Target, a YbjN domain-containing protein from Ottowia: MTDHLPEGKLPDSIASIIEDMPLVISKISAGQLMNLAREEGYSCSLDEDGDLLWKMDGYTTYLFISKSGRIITFQTGFQCGDEDEAALLQRINQWHRGIRFARTYYEKRPENADLLKLELDIDLTGGVTKERLIDFLITCRDMFGKWRAEVLD

Starting nanobody, numbered sequentially along the chain: QVQLVESGGGLAKPGGSLRLSCVATGTLGKIRIMGWYRQAPGKDRELVAEILKSGTTNYADSVKGRFTISRDDAKNAVYLQMSDLKSEDTAVYYCNILVIEETPTRKEPFQYWGQGTRVTVSS

Folding the sequences together gives this model.
């Protein structure tokens, strides 16, 4: 046990264990997140504007990172066709009654197709483990699959 | 209201050719990627080809050298020239257009999908 909290340096054995990604992660770049996702076998790449896209199950989704690097937002959105709005809103309500984590919503738009969206955030402020980030990606994938079946149809 | 209008599907013989067209009408945000996907009976939807706003293309390995994707930004159109068709190319082909809209606080991705155009390749 070390009594001396203020010793300005880590013991050599601890410092040599620190790898490419820190044990506690409070911010992340798109490149770092892409590499993590690819290590887990996910089809992730940067688009021409540097935004991280994630192709899964024949669809494209996005992982956006805030300017500070502290918030990751999983997003996807689809146009609504000529679907009955009342039926759609009922499925959205049922989703929120039964599902944790991801939010879904319908956005009516005056000039464009109406949109049906799925979103999920994680805030890295205060630090998370690499394992927590891996679980976040799993949750995103699971939520997208369930959402396609229960809301998108 | 945004609509994707697909055309050009139909019947073809092995070794034949078809040209698929997809034109987006209505008000679109800034298009990042246009592409073609396909779904055969009992299979998952798969990417066939996509073309980025720079003109960079990506193709599924199964269609490289046989299919060519192109886009016409003035018409908001994307095309798939299919040559040397094989029976495994039989599927419903879907046009996909991915846009990003920016608000002061966030980026909002969304996708437009066509209704599908059937391609059948049979001997």
């Amino acid at each position: 046990m070390t009594d001396h909290l203020p010793e300005g340096k880590l013991p050599d054995s601890i410092a040599s264990i620190i790898e490419d990604m820190p044990l506690v992660i409070s911010k992340i770049s798109a490149g770092q997140l892409m590499n993590l996702a690819r290590e887990e076998g996910y089809s992730c790449s940067l688009d021409e504007d540097g935004d991280l896209l994630w192709k899964m199950d024949g669809y494209t989704t996005y992982l956006f990172i805030s300017k500070s690097g502290r918030i990751i937002t999983f997003q996807t959105g689809f146009q609504c066709g000529d679907e009955d709005e009342a039926a759609l809103l009922q499925r959205i309500n049922q989703w929120h009654r039964g599902i944790r984590f991801a939010r879904t919503y319908y956005e009516k738009r005056p000039e464009n197709a109406d949109l049906l969206k799925l979103e999920l955030d994680i805030d890295l402020t205060g630090g998370v483990t690499k394992e927590r980030l891996i679980d976040f990606l799993i949750t995103c994938r699971d939520m997208f699959g369930k959402w396609r079946a229960e809301v998108l149809d | 209201q945004v609509q994707l209008v697909e055309s050009g599907g139909g019947l073809a013989k092995p070794g034949g050719s078809l040209r698929l067209s997809c034109v987006a009408t209505g008000t679109l945000g800034k298009i990042r990627i246009m592409g073609w996907y396909r779904q055969a009976p009992g299979k998952d939807r798969e990417l066939v080809a996509e073309i980025l706003k720079s003109g960079t293309t990506n193709y599924a390995d199964s269609v490289k050298g046989r299919f060519t994707i192109s886009r016409d930004d003035a018409k908001n159109a994307v095309y798939l020239q299919m040559s040397d068709l094989k029976s495994e190319d039989t599927a419903v082909y879907y046009c996909n257009i991915l846009v990003i809209e920016e608000t002061p606080t966030r980026k909002e991705p969304f996708q437009y999908w066509g209704q599908g155009t059937r391609v059948t390749v049979s001997s």

All structures and outcomes here come from computation, not from experiment.

## Variant 1: I100Y

Given I100Y, the variant is expected to bind less well than the starting design. In CDR3, Ile100 rests against target Tyr62. Tyrosine trades that contact for target Phe64 and a hydrogen bond to Asp51, while binder Arg32 loses its salt bridge to the same aspartate. The larger ring may disturb its neighbours. The starting design remains the incumbent.

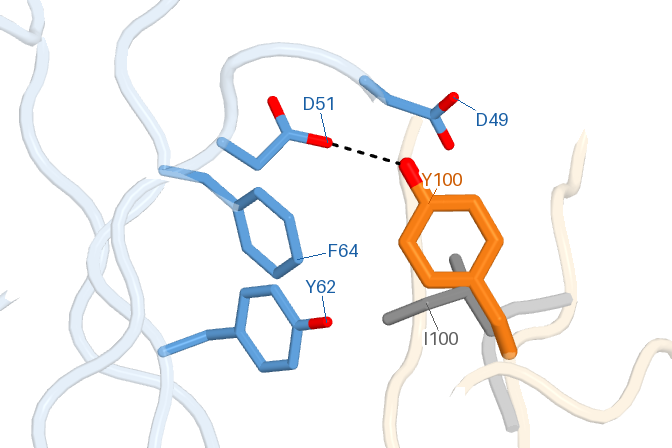
I100Y near target Asp49, Asp51, Tyr62 and Phe64, with the old side chain gray, the new one orange and target residues blue. Here and below, any dashes link polar atoms that lie close in one sampled model; the description keeps to bonds found in a majority of the models.

## Variant 2: E108D+P109R+F110T

Computed against the incumbent, E108D+P109R+F110T is strongly negative for binding. Originally, binder Glu108 pairs with target Lys117, Pro109 lies against target Tyr62, Phe64 and Gln75, and Phe110 covers target Gly77, Arg109 and Leu115. The variant cannot be placed reliably on the target, so no new contacts explain the drop. The set is discarded.

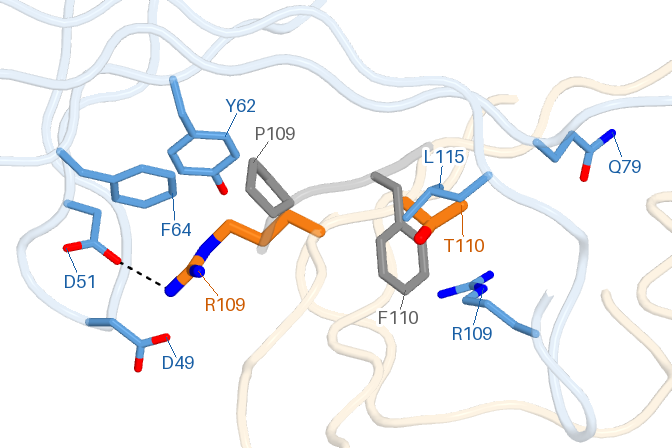
P109R and F110T, with target Tyr62, Phe64, Arg109 and Leu115.

## Variant 3: E108D

With E108D alone in place, predicted binding rises. The shorter acid keeps the salt bridge to target Lys117 and sits near target Glu119 instead of Glu107. Binder Arg106 also moves clear of target Arg103. Reduced repulsion may help, but the contacts do not clearly explain the gain. This variant becomes the incumbent.

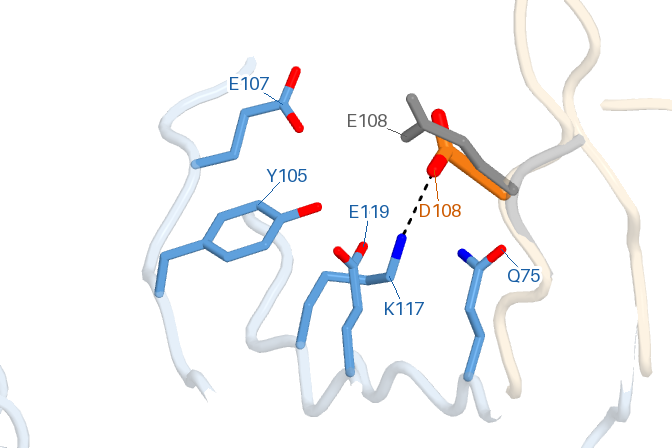
E108D, with target Glu107, Lys117 and Glu119.

## Variant 4: E101W+R106L+F110N

The prediction for E101W+R106L+F110N is sharply affinity-reducing. In the incumbent, Glu101 pairs with target Arg109, Arg106 only grazes target Tyr105, and Phe110 lies on target Gly77 and Leu115. No dependable binding arrangement emerges for the variant. Losing the charge pair or the ring could matter, but neither is isolated. The incumbent stays.

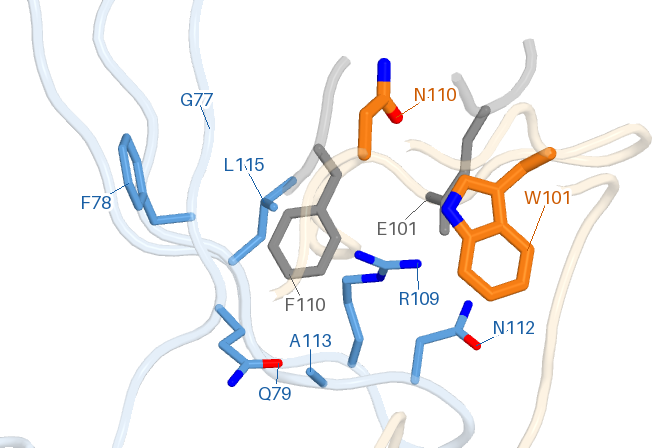
F110N and E101W laid onto the earlier design's pose, with target Gly77, Arg109 and Leu115.

## Variant 5: I100V+Q111Y

For I100V+Q111Y, modelled binding improves. Valine preserves the contact with target Tyr62. Like the glutamine before it, Tyr111 touches target Phe78 and hydrogen-bonds to the backbone at Thr60 and Gly77. It gives up a bond to target Thr76 but adds contact with Tyr59 and a backbone bond to Gln79. A ring plausibly suits this aromatic patch, though either mutation could be responsible. Both are carried forward.

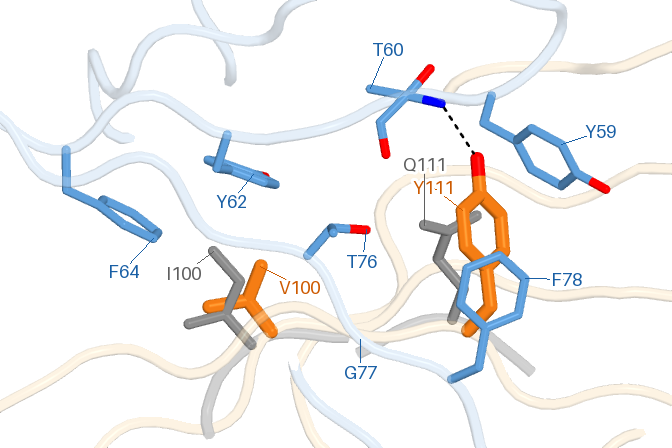
Q111Y and I100V, with target Tyr59, Thr60, Tyr62 and Phe78.

## Variant 6: F110H

Given F110H, the variant is expected to roughly equal the incumbent in binding. Histidine meets target Gly77 and Leu115 just as phenylalanine does, suggesting that a flat ring serves here even when it is more polar. The binder keeps Phe110.

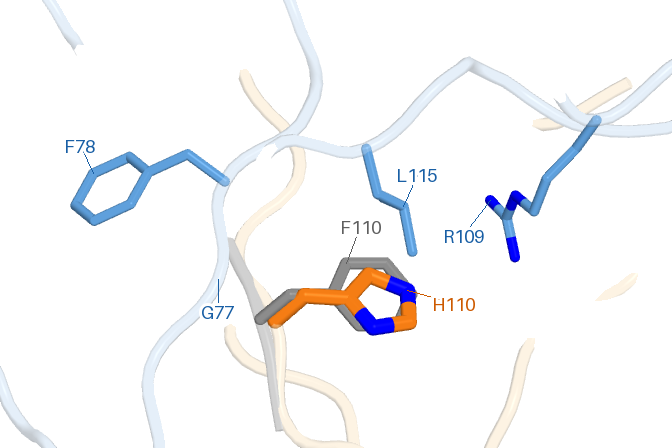
F110H, with target Gly77, Phe78, Arg109 and Leu115.

## Variant 7: P109L

The computed effect of P109L on binding is negative. Leucine retains proline's contacts with target Tyr62, Phe64 and Gln75, reaches Thr76, and adds hydrogen bonds from its backbone to target Gln75 and Lys117. However, binder Phe110 comes off target Gly77. Extra bulk may unsettle the loop despite the added contacts. The mutation is dropped.

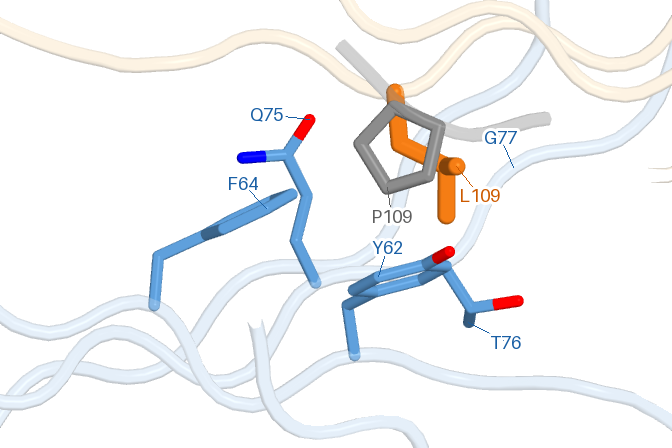
P109L, with target Tyr62, Phe64, Gln75 and Thr76.

## Variant 8: L52R+N58D+P109S

With L52R+N58D+P109S in place, predicted binding rises. In CDR2, Leu52 has no stable partner, whereas Arg52 hydrogen-bonds to target Ser45. Asp58 turns a glancing contact with target Lys55 into a salt bridge.

In CDR3, Ser109 still touches target Tyr62 and Phe64, hydrogen-bonds to Gln75 and pairs with the backbone of Gly77. Unlike proline, serine offers both a hydroxyl and a backbone NH. Any of these polar additions may contribute, and all three mutations enter the incumbent.

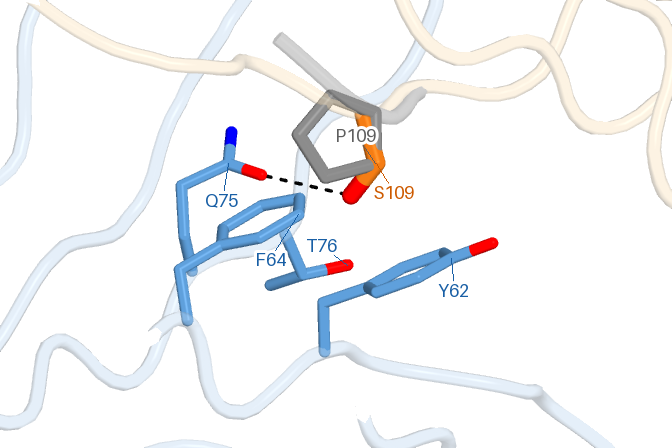
P109S, with target Tyr62, Phe64, Gln75 and Thr76.

## Variant 9: R52S+L98H+K107W

R52S+L98H+K107W is predicted to be strongly affinity-reducing. Ser52 bonds to target Glu48 in place of Ser45, and His98 adds target Tyr62 to leucine's contact with Thr60. Trp107 spreads over target Phe64, Ile65, Ser66 and Thr73 but forfeits lysine's salt bridge to Asp51. Removing a positive charge beside this acidic patch is one plausible cost. None of the mutations is kept.

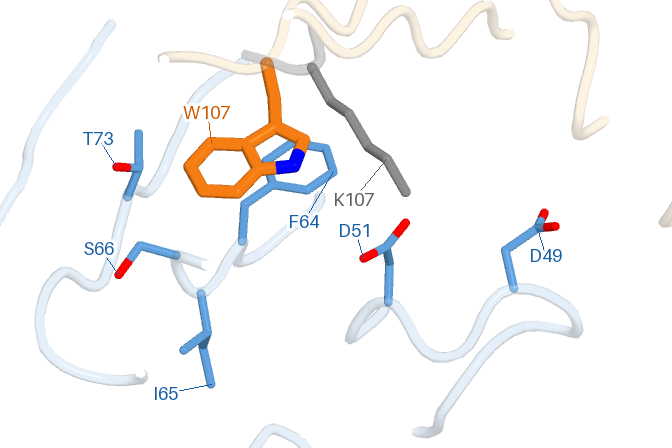
K107W, with target Asp51, Phe64, Ile65, Ser66 and Thr73.

## Variant 10: Y112P

For Y112P, modelled binding worsens greatly. Proline still touches target Gln79 but loses tyrosine's hydrogen bond to target Arg109, and the backbone of binder Trp113 lets go of Gln79. Proline probably distorts a stretch of CDR3 that runs along a target strand. The binder keeps Tyr112.

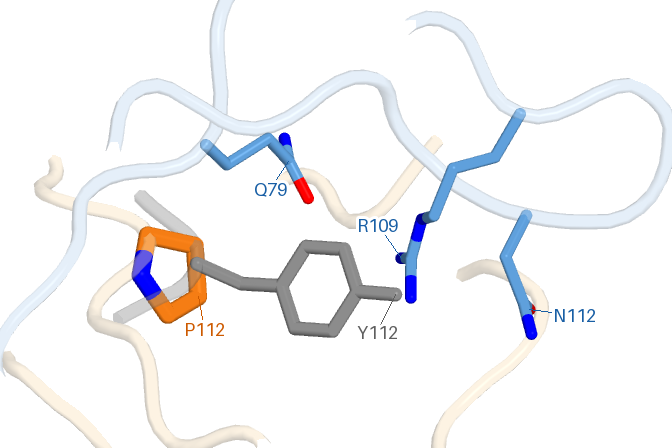
Y112P, with target Gln79, Arg109 and Asn112.

## Variant 11: Y111F

Given Y111F, binding is expected to be about the same as the incumbent's. Removing the hydroxyl costs the hydrogen bond to the backbone of target Thr60. The ring still lies against target Tyr59 and Phe78, and backbone pairing with Gly77 and Gln79 persists. The hydroxyl appears dispensable, but the incumbent is unchanged.

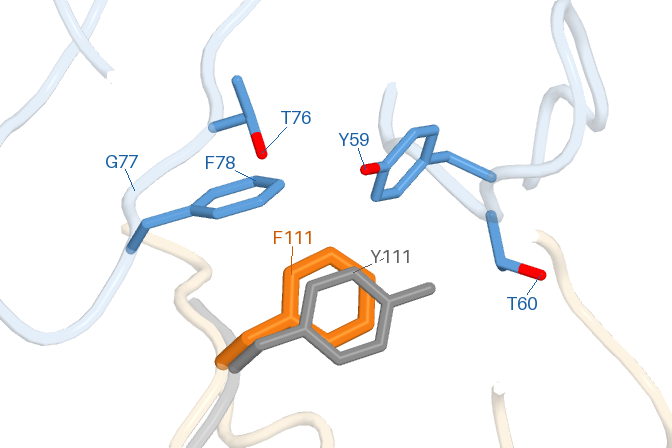
Y111F, with target Tyr59, Thr60, Gly77 and Phe78.

## Variant 12: R106H+S109Y

Computed against the incumbent, R106H+S109Y is strongly negative for binding. His106 loses arginine's salt bridge to target Glu119 and finds no lasting partner. Tyr109 reaches target Asp47 and Asp51 but gives up serine's side-chain bond to Gln75 and backbone pairing with Gly77. Crowding at binder position 109 would agree with P109L, although R106H may contribute. Both are dropped.

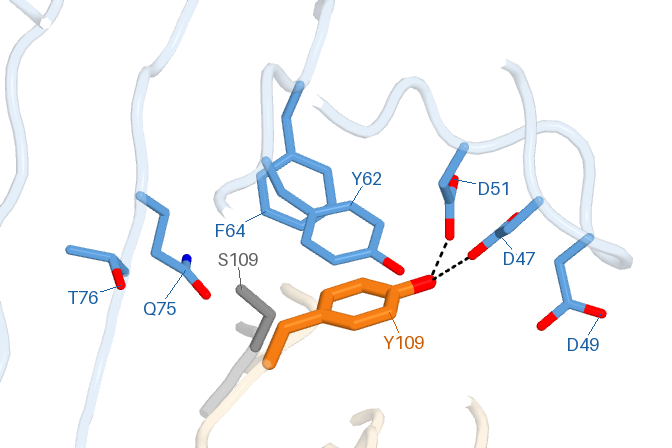
S109Y, with target Asp47, Asp51, Tyr62 and Gln75.

## Variant 13: R52S+S109L+Y111V

With R52S+S109L+Y111V in place, predicted binding falls steeply. Ser52 again exchanges target Ser45 for Glu48. Leu109 stays against target Tyr62 and Phe64 but loses the backbone bond to Gly77. Val111 touches only target Gly77, without tyrosine's aromatic contacts or backbone bonds. Disrupted pairing with the target strand is a likely cause, though no mutation is isolated. The incumbent stands.

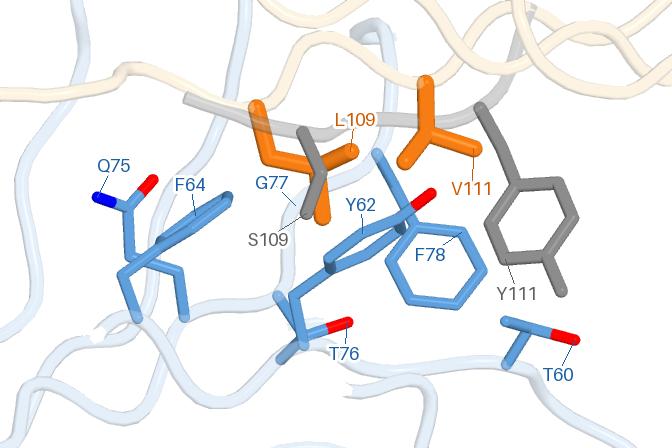
S109L and Y111V, with target Tyr62, Phe64, Gly77 and Phe78.

## Variant 14: K53R+R106M

The prediction for K53R+R106M is roughly affinity-neutral. Arg53 replaces lysine's contact with target Glu48 by a salt bridge to Asp49. Met106 leaves both the attraction of target Glu119 and the repulsion of Arg103, settling on target Phe64, Ile65, Ser66 and Thr73. Gains and losses may cancel, and neither mutation is adopted.

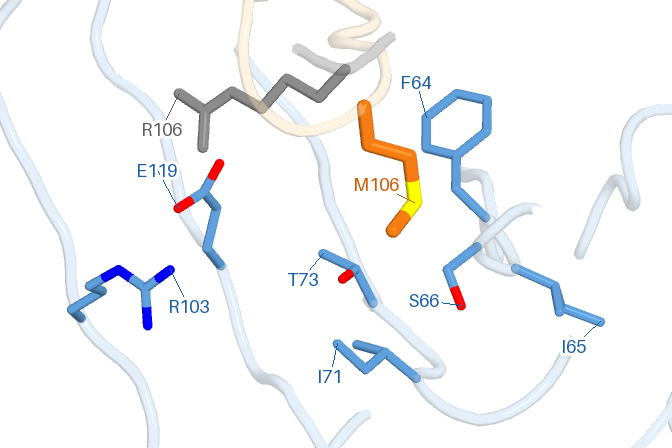
R106M, with target Phe64, Ile65, Thr73, Arg103 and Glu119.

## Variant 15: F110W+Y111D

For F110W+Y111D, modelled binding holds about level. Trp110 keeps target Gly77 and Leu115 and adds Arg109. Asp111 loses target Tyr59 and Thr60 but retains Phe78 and the backbone bonds to Gly77 and Gln79. That pairing may matter more than the lost ring, or tryptophan may compensate. The incumbent is retained.

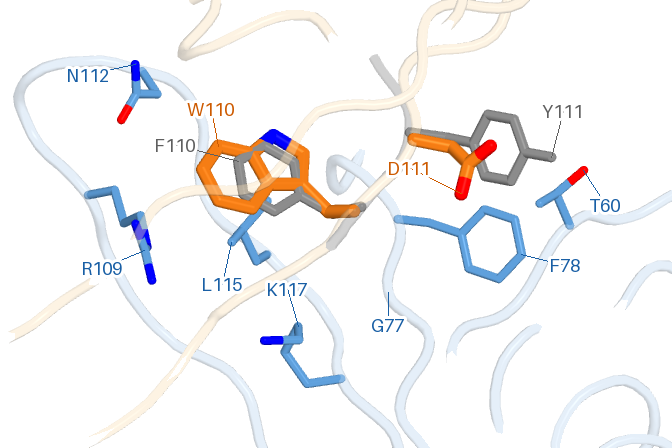
Y111D and F110W, with target Gly77, Phe78, Arg109 and Leu115.

## Final design

The best design carries L52R+N58D+I100V+E108D+P109S+Q111Y. It is predicted to bind far better than the starting nanobody, and its interface is modelled with confidence.

Final sequence: QVQLVESGGGLAKPGGSLRLSCVATGTLGKIRIMGWYRQAPGKDRELVAEIRKSGTTDYADSVKGRFTISRDDAKNAVYLQMSDLKSEDTAVYYCNILVVEETPTRKDSFYYWGQGTRVTVSS

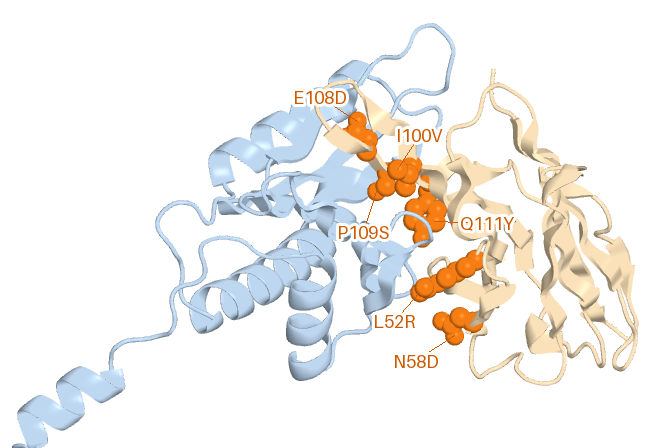
The final complex, with the target pale blue, the binder pale orange and side chains that differ from the start as orange spheres.

## What this target wants

The predictions favor a CDR3 whose positions 109 to 113 lie along the target strand from Gln75 to Gln79, held by backbone hydrogen bonds. Binder position 109 suits a small residue such as serine. Position 110 suits a flat ring over target Gly77 and Leu115. Tyrosine and phenylalanine serve about equally at 111, and aspartate is tolerated there alongside Trp110. At 100, compact valine or isoleucine maintains contact with target Tyr62.

Around this core, the predictions favor complementary charge. Binder Lys30, Arg32 and Lys107 face the target's acidic patch from Asp47 to Asp51, while binder Glu50 and Asp58 meet target Lys55. Aspartate is preferred to glutamate at binder position 108, opposite target Lys117, and this is the only gain traced to a single mutation.

The predictions disfavor tyrosine at binder position 100, bulk at 109 and proline at 112. Replacing Lys107, or putting a small polar residue at 110, also looks risky, although that evidence comes only from combined mutations.